Client: Which surface of the bacterial Yqey-like protein does this 63-residue minibinder cover?

Target: MQEKIKAELKQAMMNKDMERLGVLRMLSAAFTNELVYLQKLPTDALEDAEVLKVLKRELKKRKDAIEQFTNAGRPELAEGEMAEAKIIEEFLPAQMSREEILAKVSEKLAAEAIDPSKKGQFVGTMLKELGDSADGALVKEVIDELVK

Starting binder: SDFEIFLRQFRRDVGPFLEDLARLIRQGTERARRLIPVLLEAAGDTLERSAPRLERIIRARAQ

In silico complex, binder last:
Amino acid sequence: MQEKIKAELKQAMMNKDMERLGVLRMLSAAFTNELVYLQKLPTDALEDAEVLKVLKRELKKRKDAIEQFTNAGRPELAEGEMAEAKIIEEFLPAQMSREEILAKVSEKLAAEAIDPSKKGQFVGTMLKELGDSADGALVKEVIDELVK
Amino acid sequence: SDFEIFLRQFRRDVGPFLEDLARLIRQGTERARRLIPVLLEAAGDTLERSAPRLERIIRARAQ
């Protein structure tokens, strides 16, 4: 996955696609920071799961910014964030909305009651069931909201 | 306000690099010292990519 992003970066340079290049360079910088955060060597590679986590985190940052600018009556400033989010989404499987995640979690909870002491196991179960289609932090947030 | 959104966007982009830099400085190991230039270069790339966007926000606010 990280190698694909490196190849896409090189291709964007060759095509002179400056917007795409800018996003891919920003993602590359975020991968470097993640290596440091994980206390890995600069020559190490991130695992696919770690790459996916970084991509999802960067996407959420853009979606939060879109919401903030839109709520402030500045949709023209949100357009730049939307363009970046679209490029980041190219490397992710189709992502479930918060509402879709809420519906799935609620359906599961209605089918079987979950002891609040086992919430962590339930988070893991839902992440496995939903796979890469759902933001793990958003899934956990929804479960925290529903399981007290 | 546009200023608060501007600051949030700036903190979102730069904050994680500053946090990791502070962690490396506190560690003070030889490994941490080797990583500081790598992290600073990545932070610089992030700032460079964000600068035109930040400038546009500032100019839009001034109007």

Consultant: A mostly helical one. The binder's two helices cover target Ala29, Asn33 and Val36, the loop around Pro42, and a second patch where target Phe69 and Leu77 lie among charged residues. The structures and effects here are computed, by comparing predicted interfaces, rather than measured. Each mutant changes the binder, building on the running best.

Client: What does Ala42Met do in the second helix?

Consultant: It ranks lower, so alanine stays. Ala42 sits against target Ala29 and Thr32, and with methionine the binder cannot be placed reliably. There is probably too little room for a long side chain.

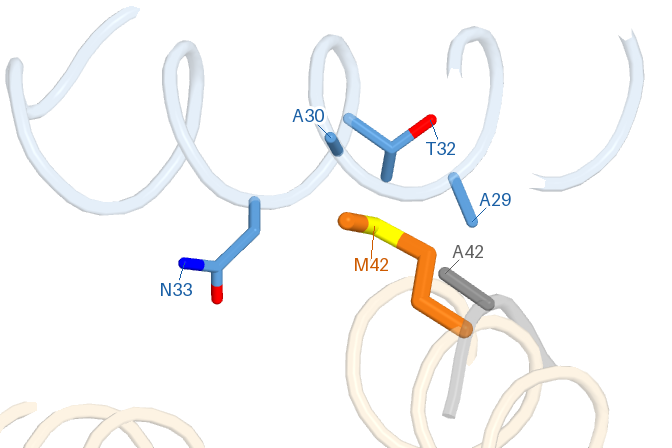
Ala42Met overlaid on the earlier pose, with the old side chain gray, the new one orange, and target Ala29 and Thr32 blue. Here and below, any dashes link polar atoms that lie close in one sampled model; the description keeps to bonds found in a majority of the models.

Client: And Asp20Asn, in the first helix?

Consultant: Predicted affinity increases, making this the running best. Like aspartate, asparagine hydrogen-bonds to target Asn33 and touches Val36 and Tyr37, but it also bonds to Asn33's backbone. Its amide can donate hydrogen bonds, which likely explains the gain. Binder Arg23 and Arg31 also gain bonds to the target backbone.

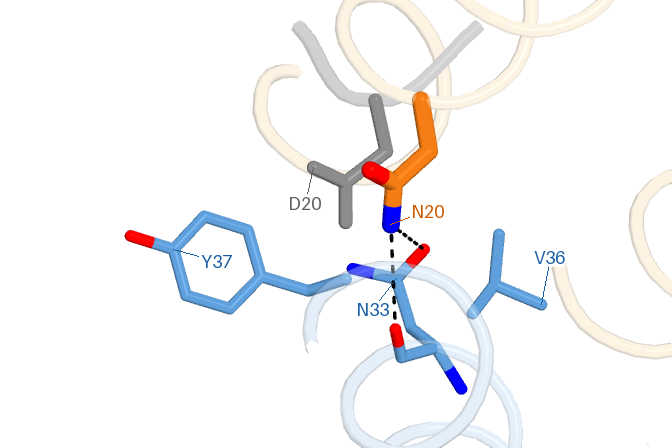
Asp20Asn beside target Asn33, Val36 and Tyr37.

Client: What about Leu7Gly, Leu35Met, Thr46Arg and Arg49Tyr together?

Consultant: The mutant ranks higher, and all four carry forward. Binder Met35 extends leucine's contact with target Pro42 to target Leu35, Val36 and Leu41. Tyr49 trades a salt bridge with target Glu84 for a hydrogen bond and adds target Val23. Arg46 reaches target Met26, while position 7 stays off the interface. Broader nonpolar packing may help, but no mutation is isolated.

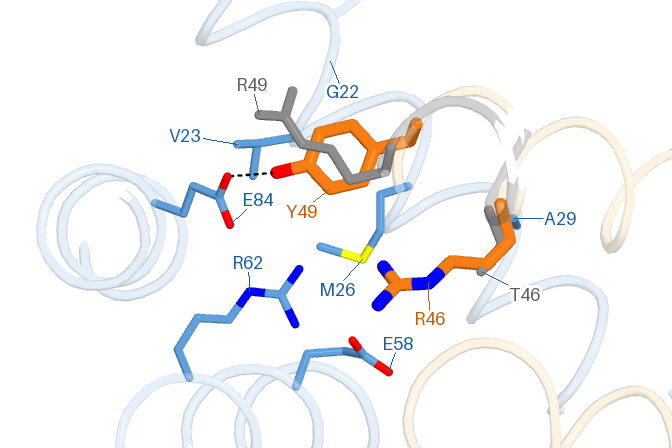
Arg49Tyr and Thr46Arg near target Val23, Met26, Arg62 and Glu84.

Client: How do Ala22Glu, Met35Ser, Ile58Leu and Arg61Tyr fare?

Consultant: They rank far lower. Ser35 retains only target Pro42 from methionine's hydrophobic patch, and binder position 61 loses target Arg74. Positions 22 and 58 make no lasting contact either way. Lost packing is a plausible cause.

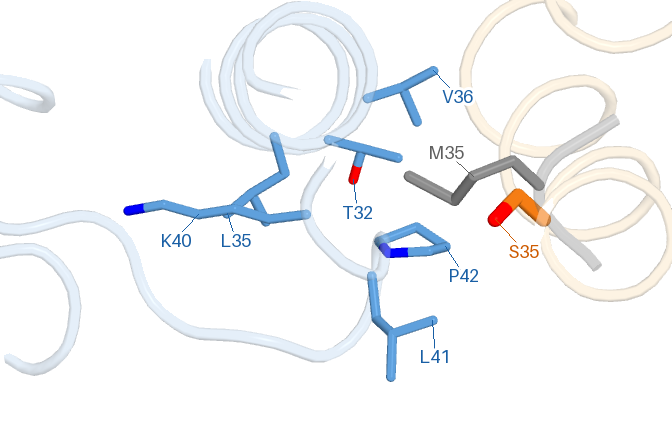
Met35Ser with target Leu35, Val36, Leu41 and Pro42.

Client: What happens with Asp2Glu?

Consultant: Predicted affinity decreases. Glutamate keeps the salt bridge to target Arg74 and reaches Leu77, but binder Gln9 leaves target Phe69, and binder Arg12 stops packing against target Lys61. Other contacts form, so the balance offers no clear explanation.

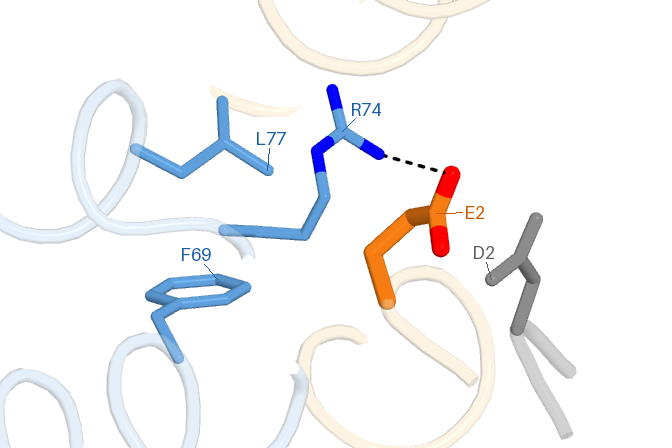
Asp2Glu near target Phe69, Arg74 and Leu77.

Client: And Asn20Gln, Arg31Asp, Met35Lys and Arg53Lys?

Consultant: This combination ranks far lower. Gln20 preserves asparagine's contacts, and Lys53 still pairs with target Glu84. However, Asp31 loses the target loop from Gln39 to Leu41, and Lys35 only grazes the area methionine covered. Disengagement from that loop may be the main cost.

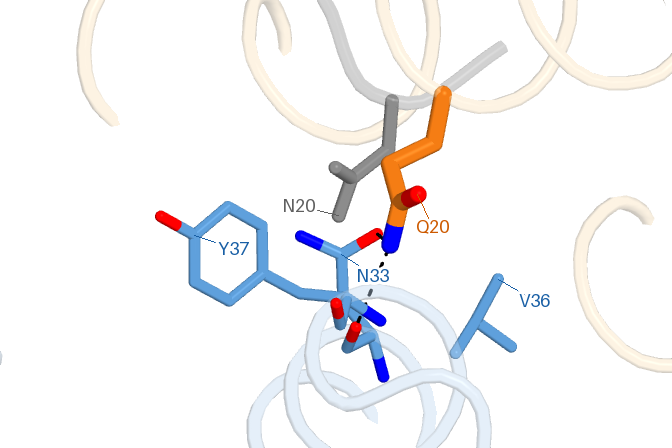
Asn20Gln beside target Asn33, Val36 and Tyr37.

Client: What comes of Gln9Ile, Phe17Glu, Asn20Leu and Asp45Gln?

Consultant: A large decrease in predicted affinity, with no dependable binding arrangement. In the running best, Phe17 lies against target Ala29 and Asn33, and Asn20 bonds to the latter. Replacing the ring with a charge and the amide with a hydrocarbon could each hurt.

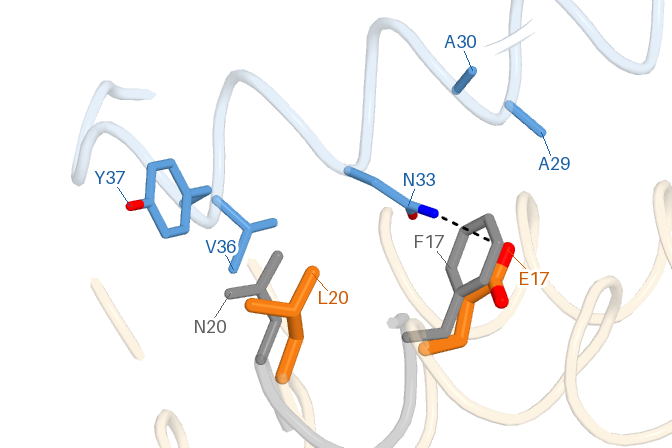
Asn20Leu and Phe17Glu near target Ala29, Asn33 and Val36.

Client: How about Gln27Phe, Leu39Ser, Tyr49Lys and Arg53Glu?

Consultant: The mutant ranks far lower, and its placement is uncertain. It removes the leucine touching target Asn33 and Val36, along with the tyrosine and arginine engaging target Glu84. Glu53 might also repel that glutamate.

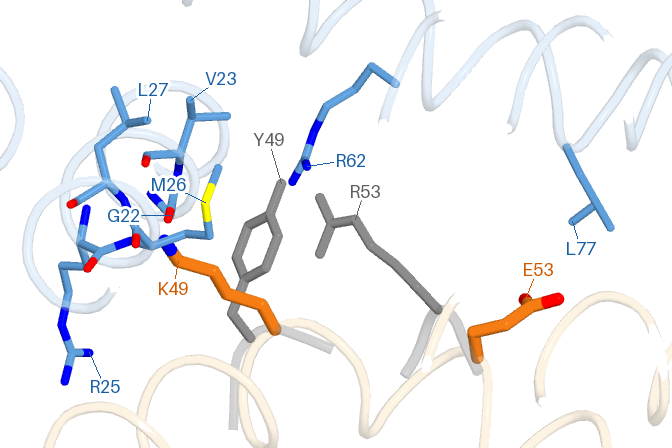
Tyr49Lys and Arg53Glu overlaid on the earlier pose, near target Met26, Arg62 and Leu77.

Client: What do Arg12His, Arg23Lys, Arg56Pro and Ile57Ser do?

Consultant: Predicted affinity decreases. His12 loses arginine's bonds to target Lys61 and Glu81, and Lys23 leaves target Tyr37. Binder positions 56 and 57 both let go of target Arg74 and Leu77. Proline may also disturb the second helix.

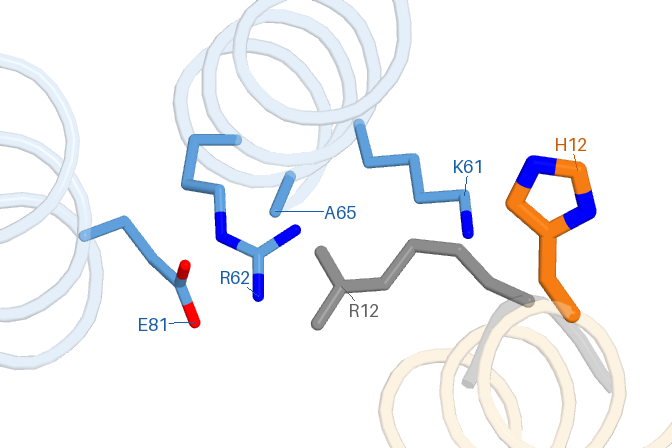
Arg12His with target Lys61, Arg62 and Glu81.

Client: And Ile57Val alone?

Consultant: It ranks far lower. Isoleucine rests on target Phe69 and Leu77, and its backbone bonds to target Arg74. Valine, one carbon smaller, merely brushes Leu77, and binder Arg56 loses its own backbone bond to Arg74. The fit here seems sensitive to shape.

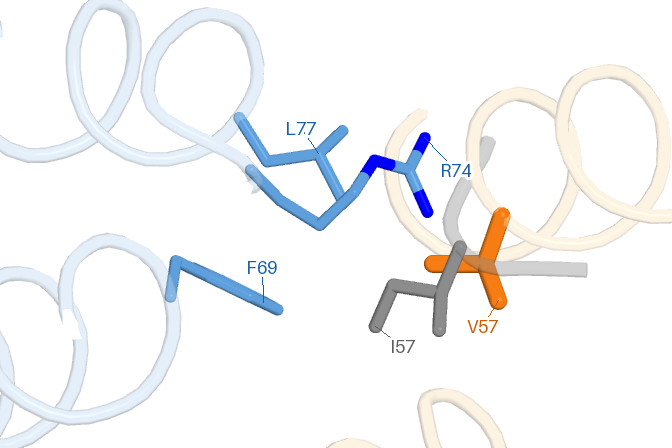
Ile57Val near target Phe69, Arg74 and Leu77.

Client: What is the effect of Arg31Gln?

Consultant: Predicted affinity decreases. Arginine touches target Gln39 and Leu41 and hydrogen-bonds to the backbone of target Lys40. Glutamine keeps only Leu41, perhaps because it has less reach, and binder Ile57 also slips off target Phe69.

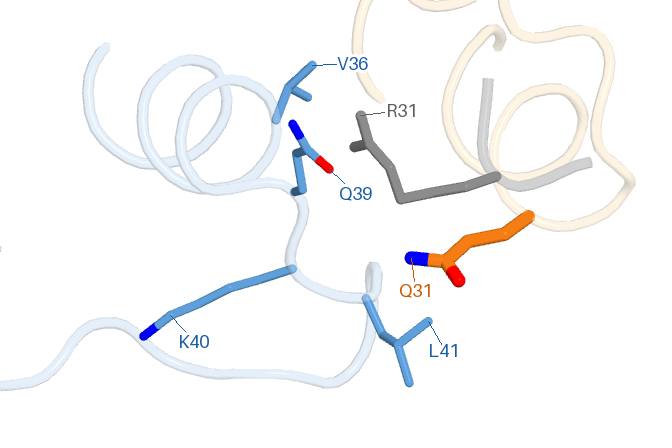
Arg31Gln beside target Gln39, Lys40 and Leu41.

Client: Where does a mutant with Arg12Gln, Leu24Gly, Arg34Trp and Ile57Glu rank?

Consultant: Far lower, and no reliable complex emerges. All four original residues touch the target, including Leu24 on target Val36 and Arg34 on target Pro42. Removing leucine's side chain and putting a charge by target Phe69 and Leu77 could weaken both patches.

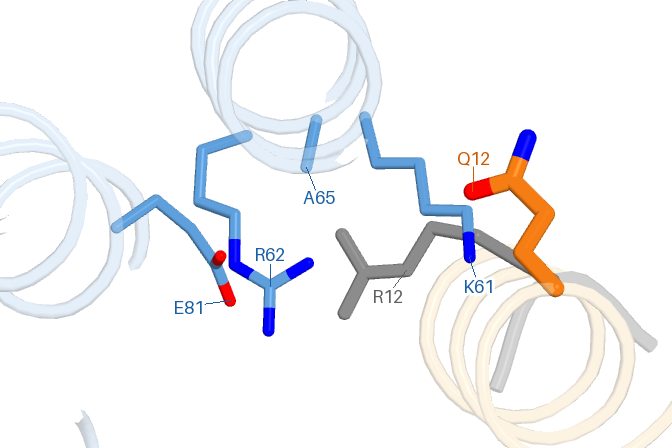
Arg12Gln with target Lys61, Arg62 and Glu81.

Client: And Asp2Glu, Arg8Asn, Asn20Val and Arg31Met?

Consultant: Predicted affinity decreases sharply, leaving the binder's position unresolved. The valine and methionine side chains cannot make the hydrogen bonds that Asn20 and Arg31 form with target Asn33 and Lys40, which may contribute.

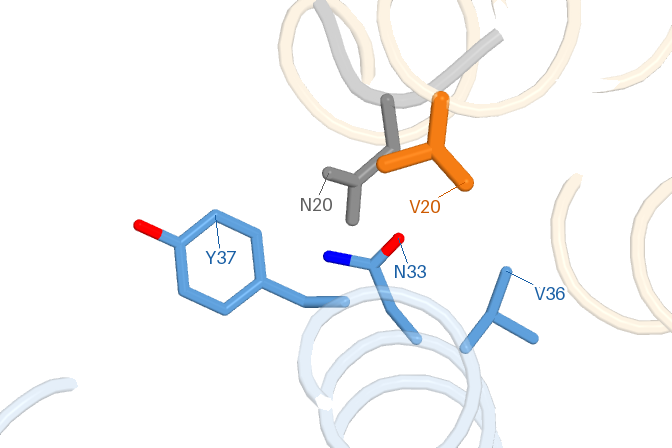
Asn20Val beside target Asn33, Val36 and Tyr37.

Client: What about Ile57Gly?

Consultant: It ranks lower. Glycine gives up all of isoleucine's target contacts yet costs less than valine, so size alone cannot explain this position. Binder Phe6 now meets target Phe69 and may partly compensate.

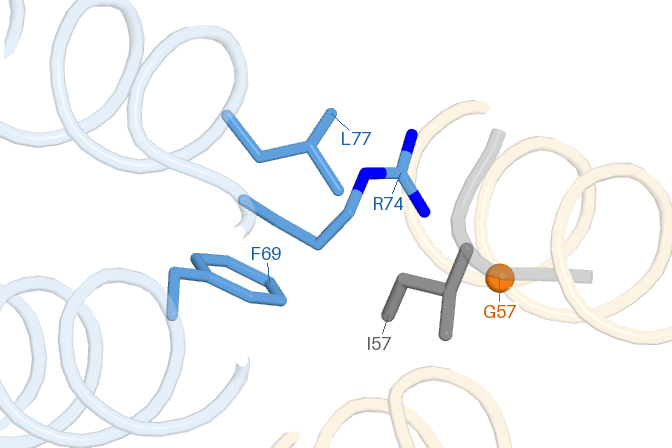
Ile57Gly near target Phe69, Arg74 and Leu77.

Client: How do Phe17Asn, Arg53Tyr, Ile57Trp and Arg61Asp fare?

Consultant: They rank far lower, without a trustworthy pose. The mutant removes the ring lying on target Ala29 and Asn33 and the charge pairing with target Glu84. Tryptophan may also crowd target Phe69 and Leu77, though these effects cannot be separated.

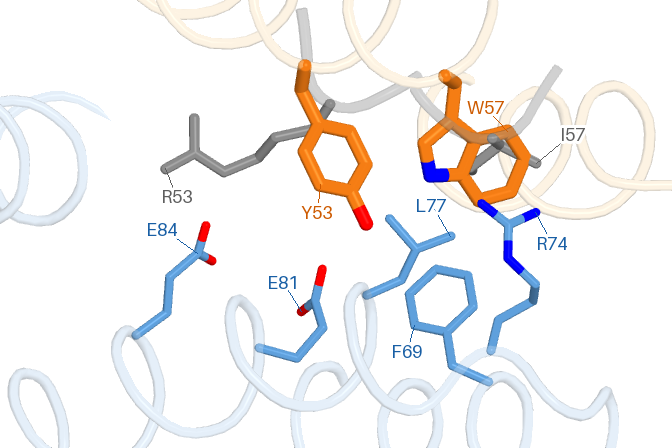
Ile57Trp and Arg53Tyr with target Phe69, Leu77, Glu81 and Glu84.

Client: What comes of Asp2Glu, Arg46Glu, Pro52Ala and Arg59Glu?

Consultant: Predicted affinity increases, giving a new running best. Glu2 keeps the bridge to target Arg74 and adds packing against Phe69 and Leu77. Glu46 loosens contact with target Met26 but removes a positive charge near target Arg62, and binder Asp13 gains a salt bridge to target Lys61. Positions 52 and 59 lie off the interface, though replacing proline may steady the helix. Since Asp2Glu alone ranks lower, the gain presumably depends on its companions.

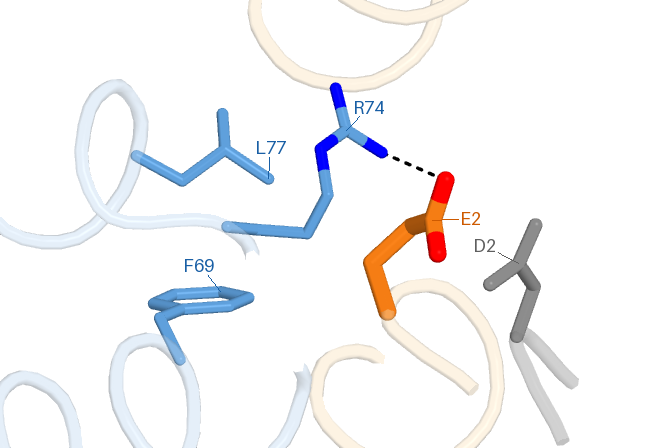
Asp2Glu with target Phe69, Arg74 and Leu77.

Client: And Ala43Leu, in the second helix?

Consultant: It ranks higher and carries forward. Neither side chain makes lasting contact with the target, and binder Val38 loses target Pro42, so the contacts do not explain the gain.

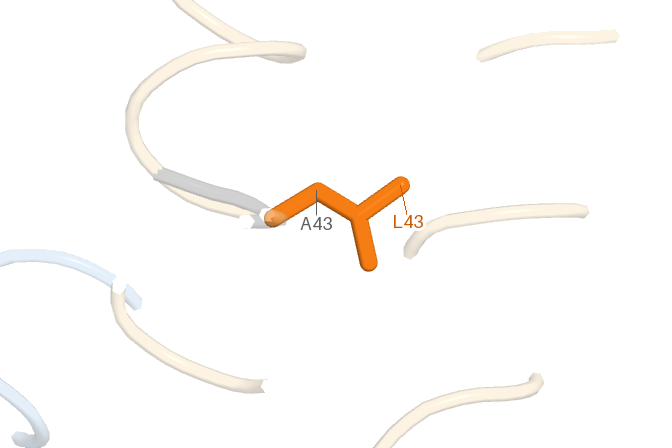
Ala43Leu, with no target residue close enough to draw.

Client: What do Glu2Gly, Asn20Arg, Arg23Trp and Arg31Lys do?

Consultant: Predicted affinity decreases greatly. Gly2 loses the salt bridge to target Arg74, and Arg20 touches target Asn33 without hydrogen-bonding to it. Trp23 and Lys31 both engage target Gln39, apparently too little to offset those losses.

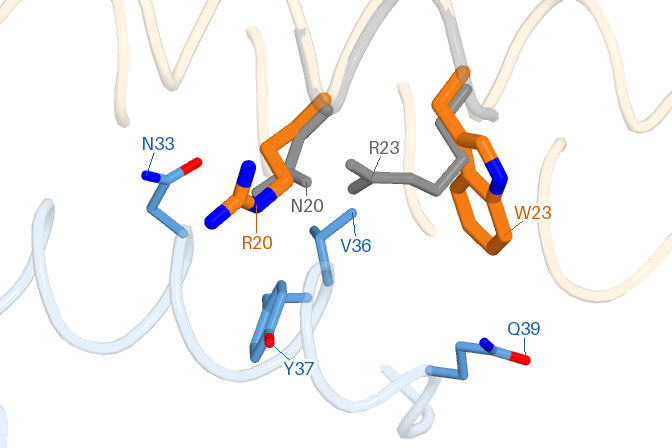
Asn20Arg and Arg23Trp near target Asn33, Tyr37 and Gln39.

Client: How does Arg31Gln behave on the current running best?

Consultant: It ranks about the same, and arginine stays. Glutamine again keeps target Leu41 and loses Gln39. Here, though, arginine has no bond to target Lys40 to give up, which may explain the different outcome.

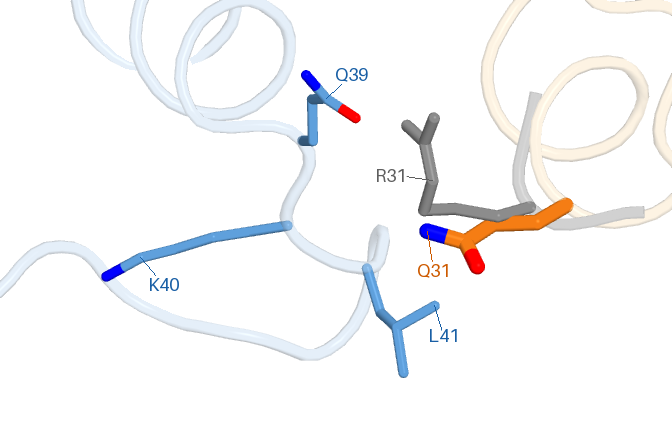
Arg31Gln with target Gln39, Lys40 and Leu41.

Client: Which design is best overall?

Consultant: The one completed by Ala43Leu, which ranks far higher than the start and has a confidently predicted interface. It also carries Asp2Glu, Leu7Gly, Asp20Asn, Leu35Met, Thr46Glu, Arg49Tyr, Pro52Ala and Arg59Glu.

Final binder: SEFEIFGRQFRRDVGPFLENLARLIRQGTERARRMIPVLLEALGDELEYSAARLERIIEARAQ

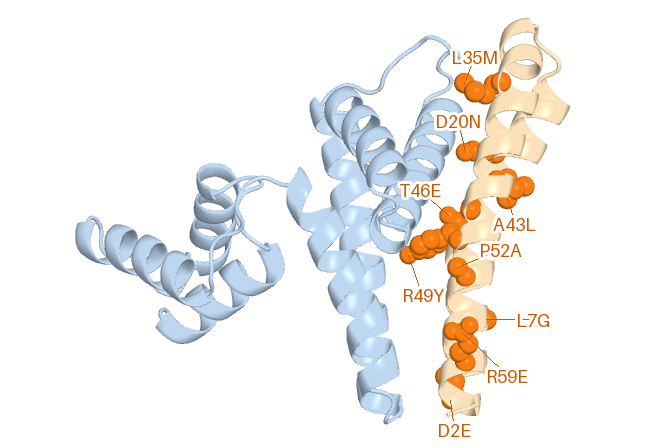
The final complex, with the target pale blue, the binder pale orange and side chains that differ from the start as orange spheres.

Client: So what does this target want from a binder?

Consultant: The predictions favor asparagine at binder position 20, hydrogen-bonding to target Asn33, a small alanine at 42 against target Ala29 and Thr32, and isoleucine at 57 beside target Leu77. Single mutations support those choices, as well as leucine at 43. Arginine at 31 helps in some contexts.

Grouped mutations suggest, less firmly, nonpolar side chains at binder positions 17, 24, 35 and 39, covering the target from Ala29 to Pro42. They also point to tyrosine at 49 and a positive charge at 53, facing target Glu84 and Glu81.

The predictions disfavor bulk at 42, valine or glycine at 57, and combinations that put polar residues at 35 or remove the amide at 20. Even a conservative mutation is worth reassessing once the rest of the binder has changed.